# Side-chain requirements of a minibinder against MsrB

The target was peptide methionine sulfoxide reductase MsrB, an enzyme that repairs oxidized methionine. The site consisted mostly of loops, in which exposed aromatic and aliphatic side chains lay among charged ones. All structures were predicted, and every verdict on binding was computed from their interfaces rather than measured.

Target sequence: MDKVQKTDEEWRRELTAEQYHVTREKGTERPFSGEYDKTKETGTYLCVACGNPLFTSETKFDSGSGWPSFSAPLSQESVRTEEDDKLFMRRTEVLCSRCDAHLGHVFDDGPQPTGQRYCMNSVALKLEKEGEKK

Starting binder sequence: QKLKKIKTFKIEQIEENEYEVKASGGDFEEILVRLRIEELPDGTKKVTLFIFAFEDEDDDFAQFRFEVNPKNVPLEELEKIAKEKIEKVLNLR

Here is the predicted structure of the unmutated complex.
């Protein structure tokens, strides 16, 4: 997989302020506010920053958490993880493997068979609906 | 170490099996709770709570998930459950 590296200035020029805050400054959108929280359309969720395919709608589920949630990434190479220690909690951060955009966190309370809940910021994602890609 | 308490609390039903709590207390200006009630295959009930605690000047927040299995879920019981878990969150550190 080819890496995408850009300066902070380049990212600020290409991303909206909210996208930059979430993907480059590790911000989190408020629960129940994101475009994709309740979305049921079929397609592929891409990294909003670099277009890396990250999740399919087939693994999306209604977690009740207030963020779009997925039981698995598209592939193990789509994302990478890091430990995150914030507000007296340890969480597993999920990043785009191509451009290191902060996407959200993964938890162990998801549905079987994976047991995983990838809790993603809608702002970090772009849904490519079935039939839109050339 | 002083115990932190709930300052404000309001609960509303938003769907047949879902409730929302808006609260405040301790170091948190806003605390949002979503409760979801499920019937399990064996006929027991499961109440899942997501708690989001926001500080005054940041859009950062802590997220917590709890599960409990009460016998019944009248509004009074849901209020009790929510208050107990919010108080736990307020006093984790």
């Amino acid at each position: 997989m080819d890496k995408v590296q850009k300066t902070d200035e380049e990212w600020r020029r290409e991303l909206t302020a909210e996208q930059y805050h979430v993907t480059r400054e590790k911000g989190t959108e408020r629960p129940f506010s994101g475009e994709y929280d309740k979305t049921k359309e079929t397609g592929t969720y891409l990294c909003v920053a670099c277009g890396n395919p990250l999740f399919t709608s087939e693994t999306k589920f209604d977690s009740g958490s207030g963020w779009p949630s997925f039981s698995a990434p598209l592939s193990q190479e789509s994302v990478r993880t890091e430990e995150d220690d914030k507000l007296f909690m340890r969480r597993t951060e999920v990043l785009c493997s191509r451009c290191d955009a902060h996407l959200g966190h993964v938890f162990d309370d998801g549905p079987q068979p994976t047991g995983q809940r990838y809790c993603m910021n809608s702002v970090a994602l772009k849904l490519e609906k079935e039939g839109e890609k050339k | 170490q002083k115990l932190k308490k709930i300052k404000t609390f309001k609960i509303e039903q938003i769907e047949e099996n879902e409730y929302e709590v808006k609260a405040s207390g301790g170091d948190f200006e806003e605390i949002l709770v979503r409760l979801r009630i499920e019937e399990l295959p064996d006929g027991t009930k499961k109440v899942t709570l997501f708690i989001f605690a926001f500080e005054d000047e940041d859009d950062d927040f802590a997220q917590f998930r709890f599960e409990v299995n009460p016998k019944n879920v009248p509004l009074e019981e849901l209020e009790k459950i929510a208050k107990e878990k919010i108080e736990k969150v307020l006093n984790l550190r």

The 93-residue minibinder faced the site mainly with strands 3, 4 and 5 and the loop joining strands 4 and 5. Its Phe52 and Phe61 lay against target Pro31 and Trp67, while its Phe64 met target Phe88 and Met89. Binder Glu30, Arg36 and Arg65 formed salt bridges with target Arg30, Asp62 and Asp109, respectively.

## The strands facing the target loops

Round 1 introduced p.Phe54Ile in strand 4, and the variant outperformed the starting design in silico. Phenylalanine had rested on target Arg30, whereas isoleucine hardly reached it. Binder Phe61 now packed against Arg30, and binder Gln63 gained contact with target Phe107 and a hydrogen bond to target Arg117. The smaller side chain may have let its neighbours settle closer. The variant became the running best.

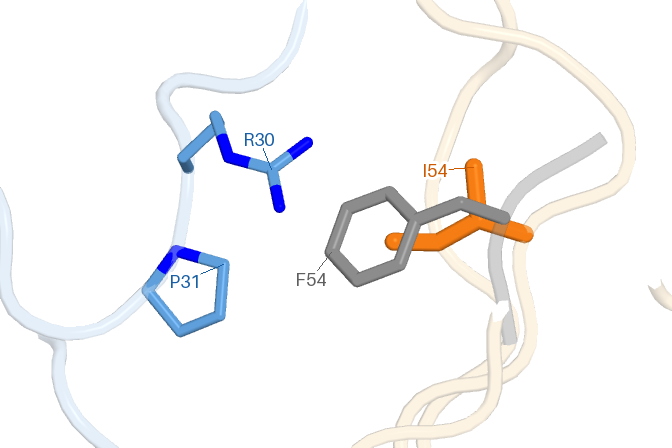
The p.Phe54Ile mutation beside target Arg30 and Pro31, with the old side chain in gray, the new one in orange and target residues in blue. Only one of the repeated predictions is pictured each time, with dashes for its possible hydrogen bonds; the text follows the consensus of the predictions, so the two can differ.

In round 2, p.Ala62Leu in strand 5 performed on a par with the running best. Alanine had only grazed target Leu87, while leucine reached target Lys86, Leu87 and Arg91. Binder Leu92, however, lost contact with target Phe88, which may have offset the added packing. The mutation was not retained.

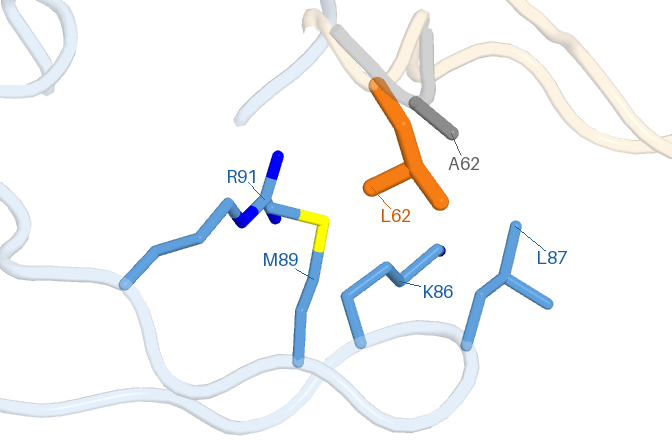
The p.Ala62Leu mutation with target Lys86, Leu87, Met89 and Arg91.

Round 3 tested p.Arg34Met in strand 3, which underperformed the running best and was dropped. Both side chains lay against target Phe32, but binder Phe52 lost its contact with that ring. Arginine can stack its charged group on aromatic rings, and may have organized this patch better than neutral methionine.

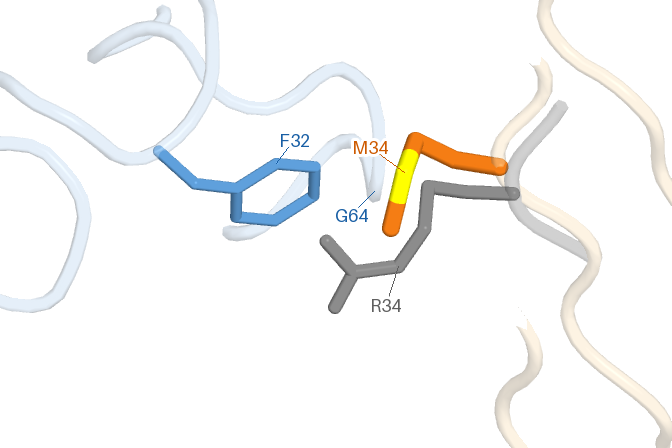
The p.Arg34Met mutation near target Phe32 and Gly64.

With p.Phe52Leu in strand 4, the round 4 variant outperformed the running best in silico and replaced it. Leucine preserved the packing against target Pro31, Phe32 and Trp67 and gave up only target Ser65. No added contact explained the gain, although a compact aliphatic group may have fitted more easily among these rings.

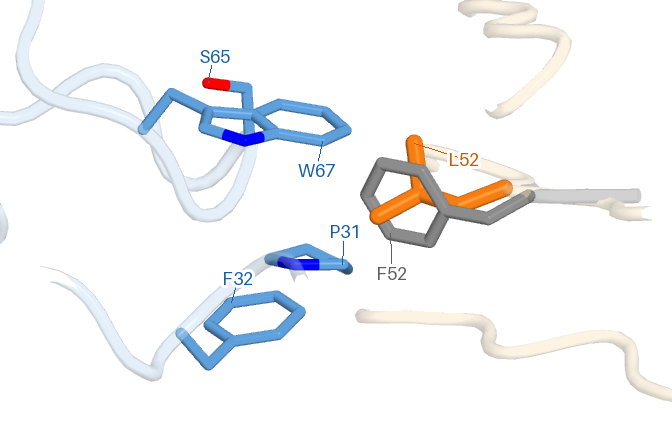
The p.Phe52Leu mutation among target Pro31, Phe32, Ser65 and Trp67.

## The sheet and its charged positions

In round 5, p.Ser24Thr in strand 2 underperformed the running best by a wide margin and was discarded. Serine had made no stable contact with the target, yet the variant could not be placed reliably on MsrB. The contacts did not explain this, though an effect of the branched threonine on the binder's own fold was possible.

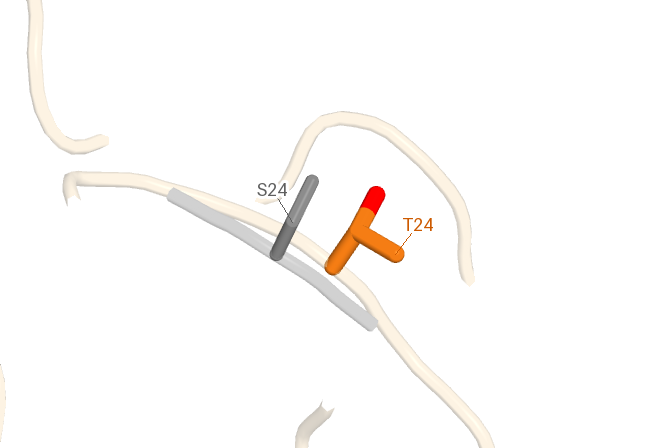
The p.Ser24Thr mutation, with no target residue near enough to be drawn.

Round 6 combined p.Glu30Ile + p.Phe50Leu, in strands 3 and 4, and the pair greatly underperformed the running best. Binder Glu30 had formed a salt bridge with target Arg30, and binder Phe50 had covered target Gly64, Ser65 and Arg117. The variant had no dependable binding mode and was set aside. The lost charge, the lost ring or both could have been responsible.

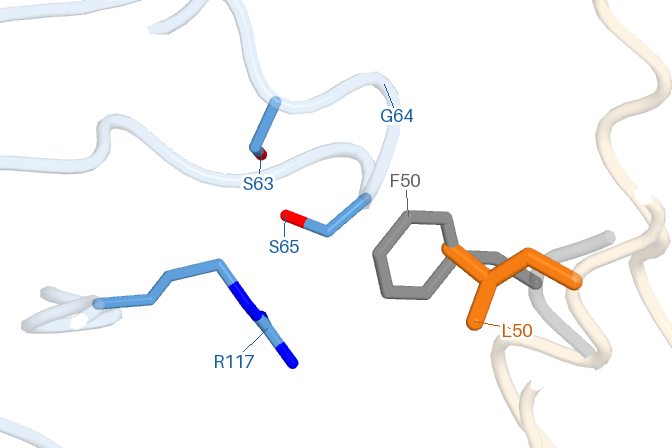
The p.Phe50Leu mutation with target Ser63, Gly64, Ser65 and Arg117, the variant superimposed on the earlier design's pose.

The round 7 mutation, p.Arg65Asp in strand 5, heavily underperformed the running best and was rejected. Arginine had lain against target Asp109, and with aspartate the binder's position became uncertain. Bringing one carboxylate up to another would be expected to cause repulsion, a plausible reason for the decline.

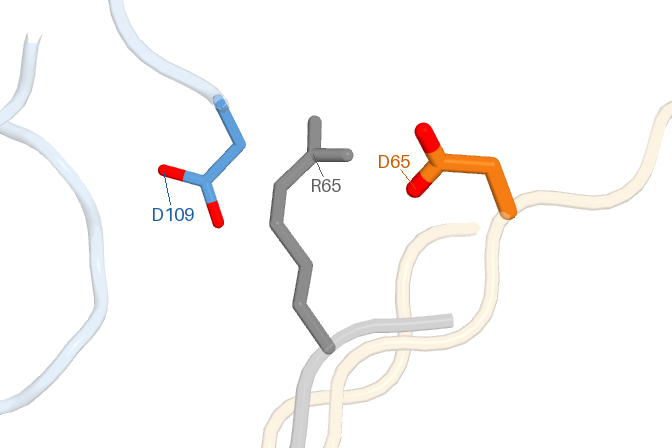
The p.Arg65Asp mutation beside target Asp109, the variant overlaid on the earlier design's pose.

## The binder loop and strand 4

Round 8 placed p.Asp60Leu in the loop, where it underperformed the running best and was not kept. Aspartate had hydrogen-bonded to target Thr28, touched target Leu87 and formed a salt bridge with target Arg91. Leucine only brushed Thr28 and Arg91, and binder Leu52 lost target Phe32. Despite its similar shape, leucine apparently could not make up for the polar bonds of the carboxylate.

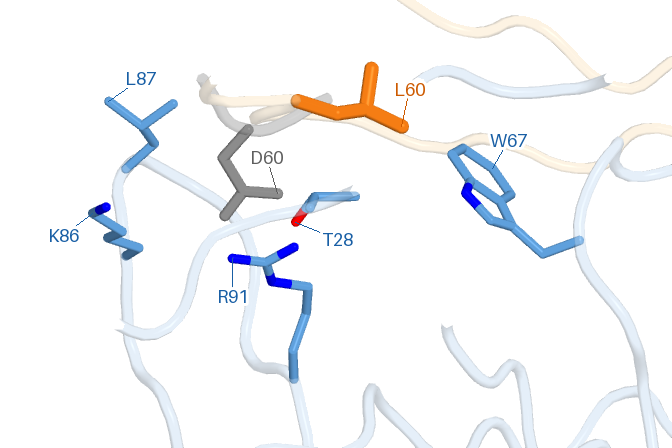
The p.Asp60Leu mutation with target Thr28, Trp67, Lys86, Leu87 and Arg91.

In round 9, p.Phe50Trp underperformed in silico, leaving the running best unchanged. Tryptophan maintained the packing on target Gly64, Ser65 and Arg117 and added a hydrogen bond to the backbone of target Ser63. Binder Arg65, however, came away from target Asp109. The larger ring may have crowded its neighbour, at a cost that the new bond did not repay.

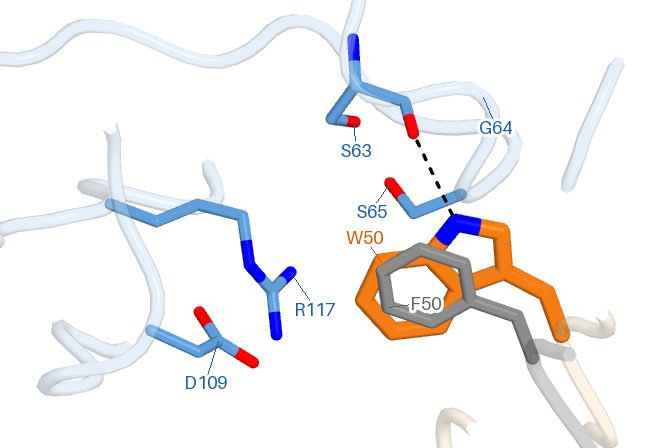
The p.Phe50Trp mutation with target Ser63, Gly64, Ser65, Asp109 and Arg117.

Round 10 tried p.Phe50Thr at the same position, and it too underperformed the running best and was dropped. Of the former target partners, threonine kept only Ser65. Binder Asp58 gained a salt bridge with target Lys86, and binder Arg65 bonded to the backbone of target Ser63 but approached the like charge of target Arg117. Binder Leu52 lost target Phe32, and binder Asp59 lost its backbone hydrogen bond with target Thr28. Together, rounds 9 and 10 suggested that a phenyl ring was about the size this surface accommodated best.

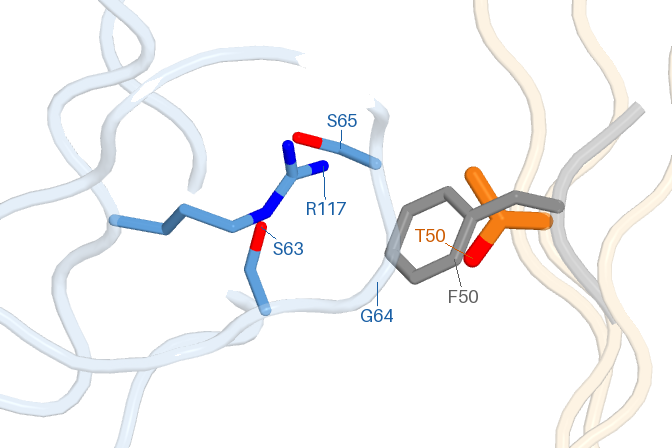
The p.Phe50Thr mutation facing target Ser63, Gly64, Ser65 and Arg117.

## Strands 3 and 5

Round 11 paired p.Glu30Asp + p.Arg36Met in strand 3, and the result severely underperformed the running best. The original residues had formed salt bridges with target Arg30 and Asp62, respectively. The variant gave no trustworthy arrangement and was discarded. Aspartate kept the charge with a shorter reach, while methionine removed a charge altogether, but their effects could not be separated.

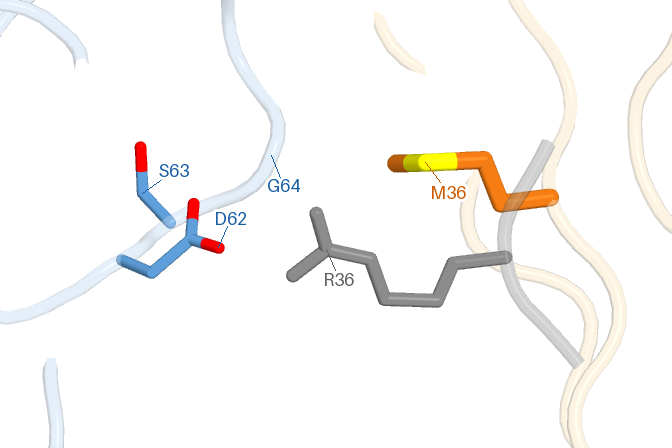
The p.Arg36Met mutation near target Asp62, Ser63 and Gly64.

In round 12, p.Arg34Ile + p.Gln63Leu underperformed the running best by a large margin, and neither was carried forward. Binder Arg34 had leaned on target Phe32, while binder Gln63 had contacted target Trp67 and Phe107 and hydrogen-bonded to target Arg117. The new complex was too uncertain to interpret. A leucine side chain cannot make that hydrogen bond, but replacing Arg34 had already been costly in round 3, so either mutation may have contributed.

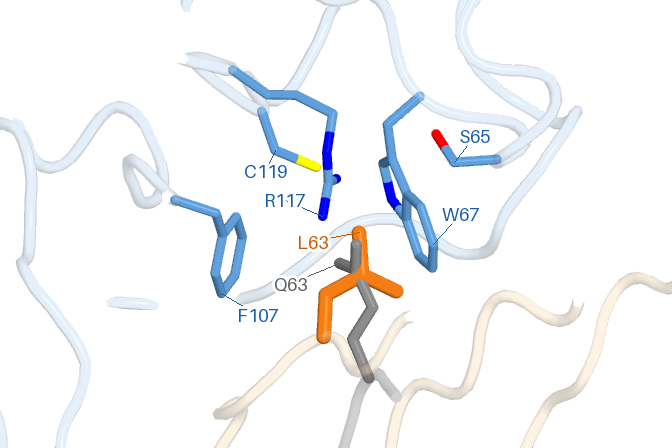
The p.Gln63Leu mutation with target Ser65, Trp67, Phe107, Arg117 and Cys119.

The round 13 variant, p.Glu30Trp + p.Arg34Leu, greatly underperformed the running best and was rejected. It exchanged the charged partners of target Arg30 and Phe32 for hydrophobic residues, and no reliable pose emerged. Every replacement of binder Glu30 had thus fared poorly, but always alongside another mutation, so the importance of its salt bridge remained an inference.

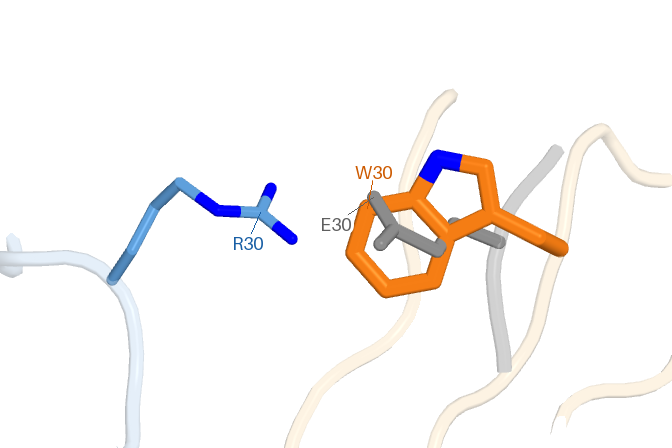
The p.Glu30Trp mutation beside target Arg30, the variant superimposed on the earlier design's pose.

Round 14 introduced p.Phe28Trp in strand 3, which roughly matched the running best in silico. Either ring rested against target Phe88, and the extra bulk brought no new partner. The position seemed to tolerate both aromatic residues, and phenylalanine stayed.

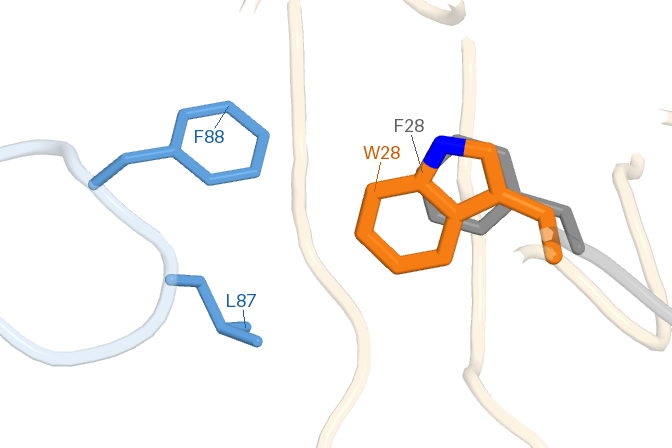
The p.Phe28Trp mutation next to target Leu87 and Phe88.

## The binder loop and strand 5

In round 15, the loop mutation p.Asp59Leu sharply underperformed the running best and was discarded. Aspartate had hydrogen-bonded to target His21 and shared a backbone hydrogen bond with target Thr28, whereas leucine merely skimmed target Arg30. Binder Phe50, Leu52 and Phe61 gained packing on target Ser63, Ser65 and Thr28, respectively. However, binder Glu30 lost its salt bridge with target Arg30, and binder Asp60 lost its bonds to target Thr28 and Arg91. Asp59 therefore appeared to hold a wider polar network in place.

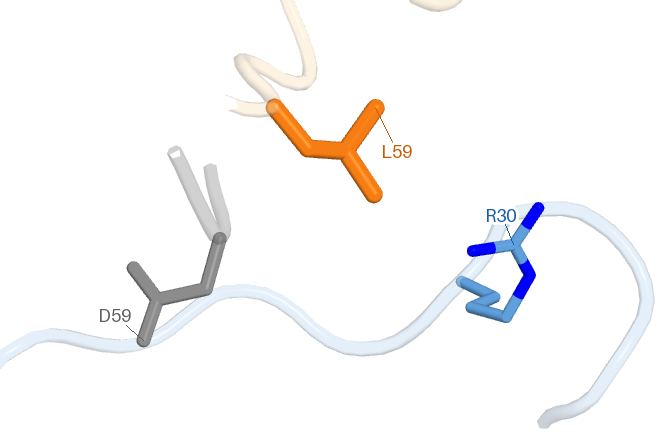
The p.Asp59Leu mutation near target Arg30, the old binder overlaid on the new pose.

Round 16 combined p.Asp60Ile + p.Phe64Lys, which underperformed the running best by far and was not retained. Isoleucine lost the aspartate's contacts with target Thr28, Leu87 and Arg91 and scarcely reached target Trp67. Binder Phe64 had packed against target Phe88 and Met89, but lysine instead formed a salt bridge with target Asp108 and touched target Asp109. The binder shifted: its Arg65 gained hydrogen bonds with target Asp109 and contact with target Phe61, while its Glu30 left target Arg30 and its Leu52 left target Pro31 and Phe32. Losing polar and hydrophobic anchors together probably allowed the move.

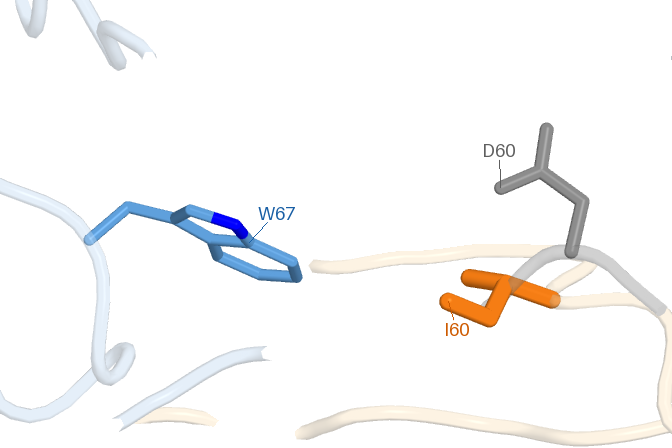
The p.Asp60Ile mutation near target Trp67, the old binder overlaid on the new pose.

In round 17, p.Phe61Trp + p.Ala62Leu outperformed the running best in silico and took its place. Tryptophan retained the packing on target Arg30, Pro31 and Trp67, adding contact with target Thr28 and a hydrogen bond to it from its own backbone. Leucine extended the alanine's contact with target Leu87 to target Lys86, which also gained a salt bridge with binder Asp58. The neutral result for p.Ala62Leu in round 2 hinted at a role for tryptophan. That test had used an earlier background, however, and p.Phe61Trp was never tried alone, so the gain belonged to the pair.

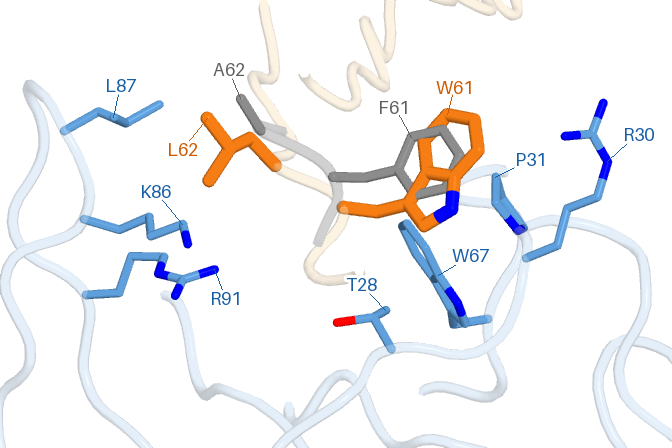
The p.Phe61Trp + p.Ala62Leu mutations with target Thr28, Arg30, Pro31, Trp67, Lys86, Leu87 and Arg91.

## The interface as a whole

The best design overall carried p.Phe52Leu + p.Phe54Ile + p.Phe61Trp + p.Ala62Leu. It far outperformed the starting design in silico, and its interface was predicted with confidence.

Final binder sequence: QKLKKIKTFKIEQIEENEYEVKASGGDFEEILVRLRIEELPDGTKKVTLFILAIEDEDDDWLQFRFEVNPKNVPLEELEKIAKEKIEKVLNLR

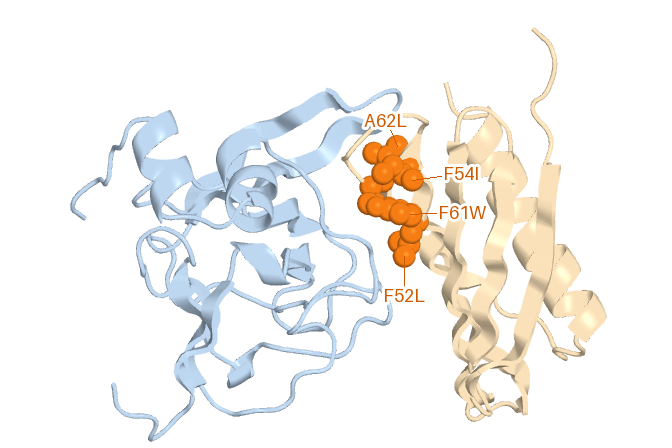
The final complex, with the target in pale blue, the binder in pale orange and side chains that differ from the start as orange spheres.

The predictions favored hydrophobic side chains sized to each patch. Around target Arg30, Pro31, Phe32 and Trp67, these were leucine at binder position 52, isoleucine at 54 and tryptophan at 61, the last together with leucine at 62 against target Lys86 and Leu87. Phenylalanine was preferred at position 50, over target Gly64, Ser65 and Arg117. Aromatic residues at binder positions 28 and 64 covered target Phe88.

The predictions also favored keeping the surrounding polar residues. Single mutations supported aspartates at binder positions 59 and 60, facing target His21, Thr28 and Arg91, and arginines at 34 and 65, facing target Phe32 and Asp109. Binder Glu30, Arg36 and Gln63 bonded to target Arg30, Asp62 and Arg117, respectively, although the evidence for them, as for binder Phe64, came only from paired mutations. The changes to avoid, by these predictions, were hydrophobic replacements of those polar residues, an acidic side chain opposite target Asp109, a larger or much smaller residue at binder position 50, and threonine at binder position 24, despite its distance from the target.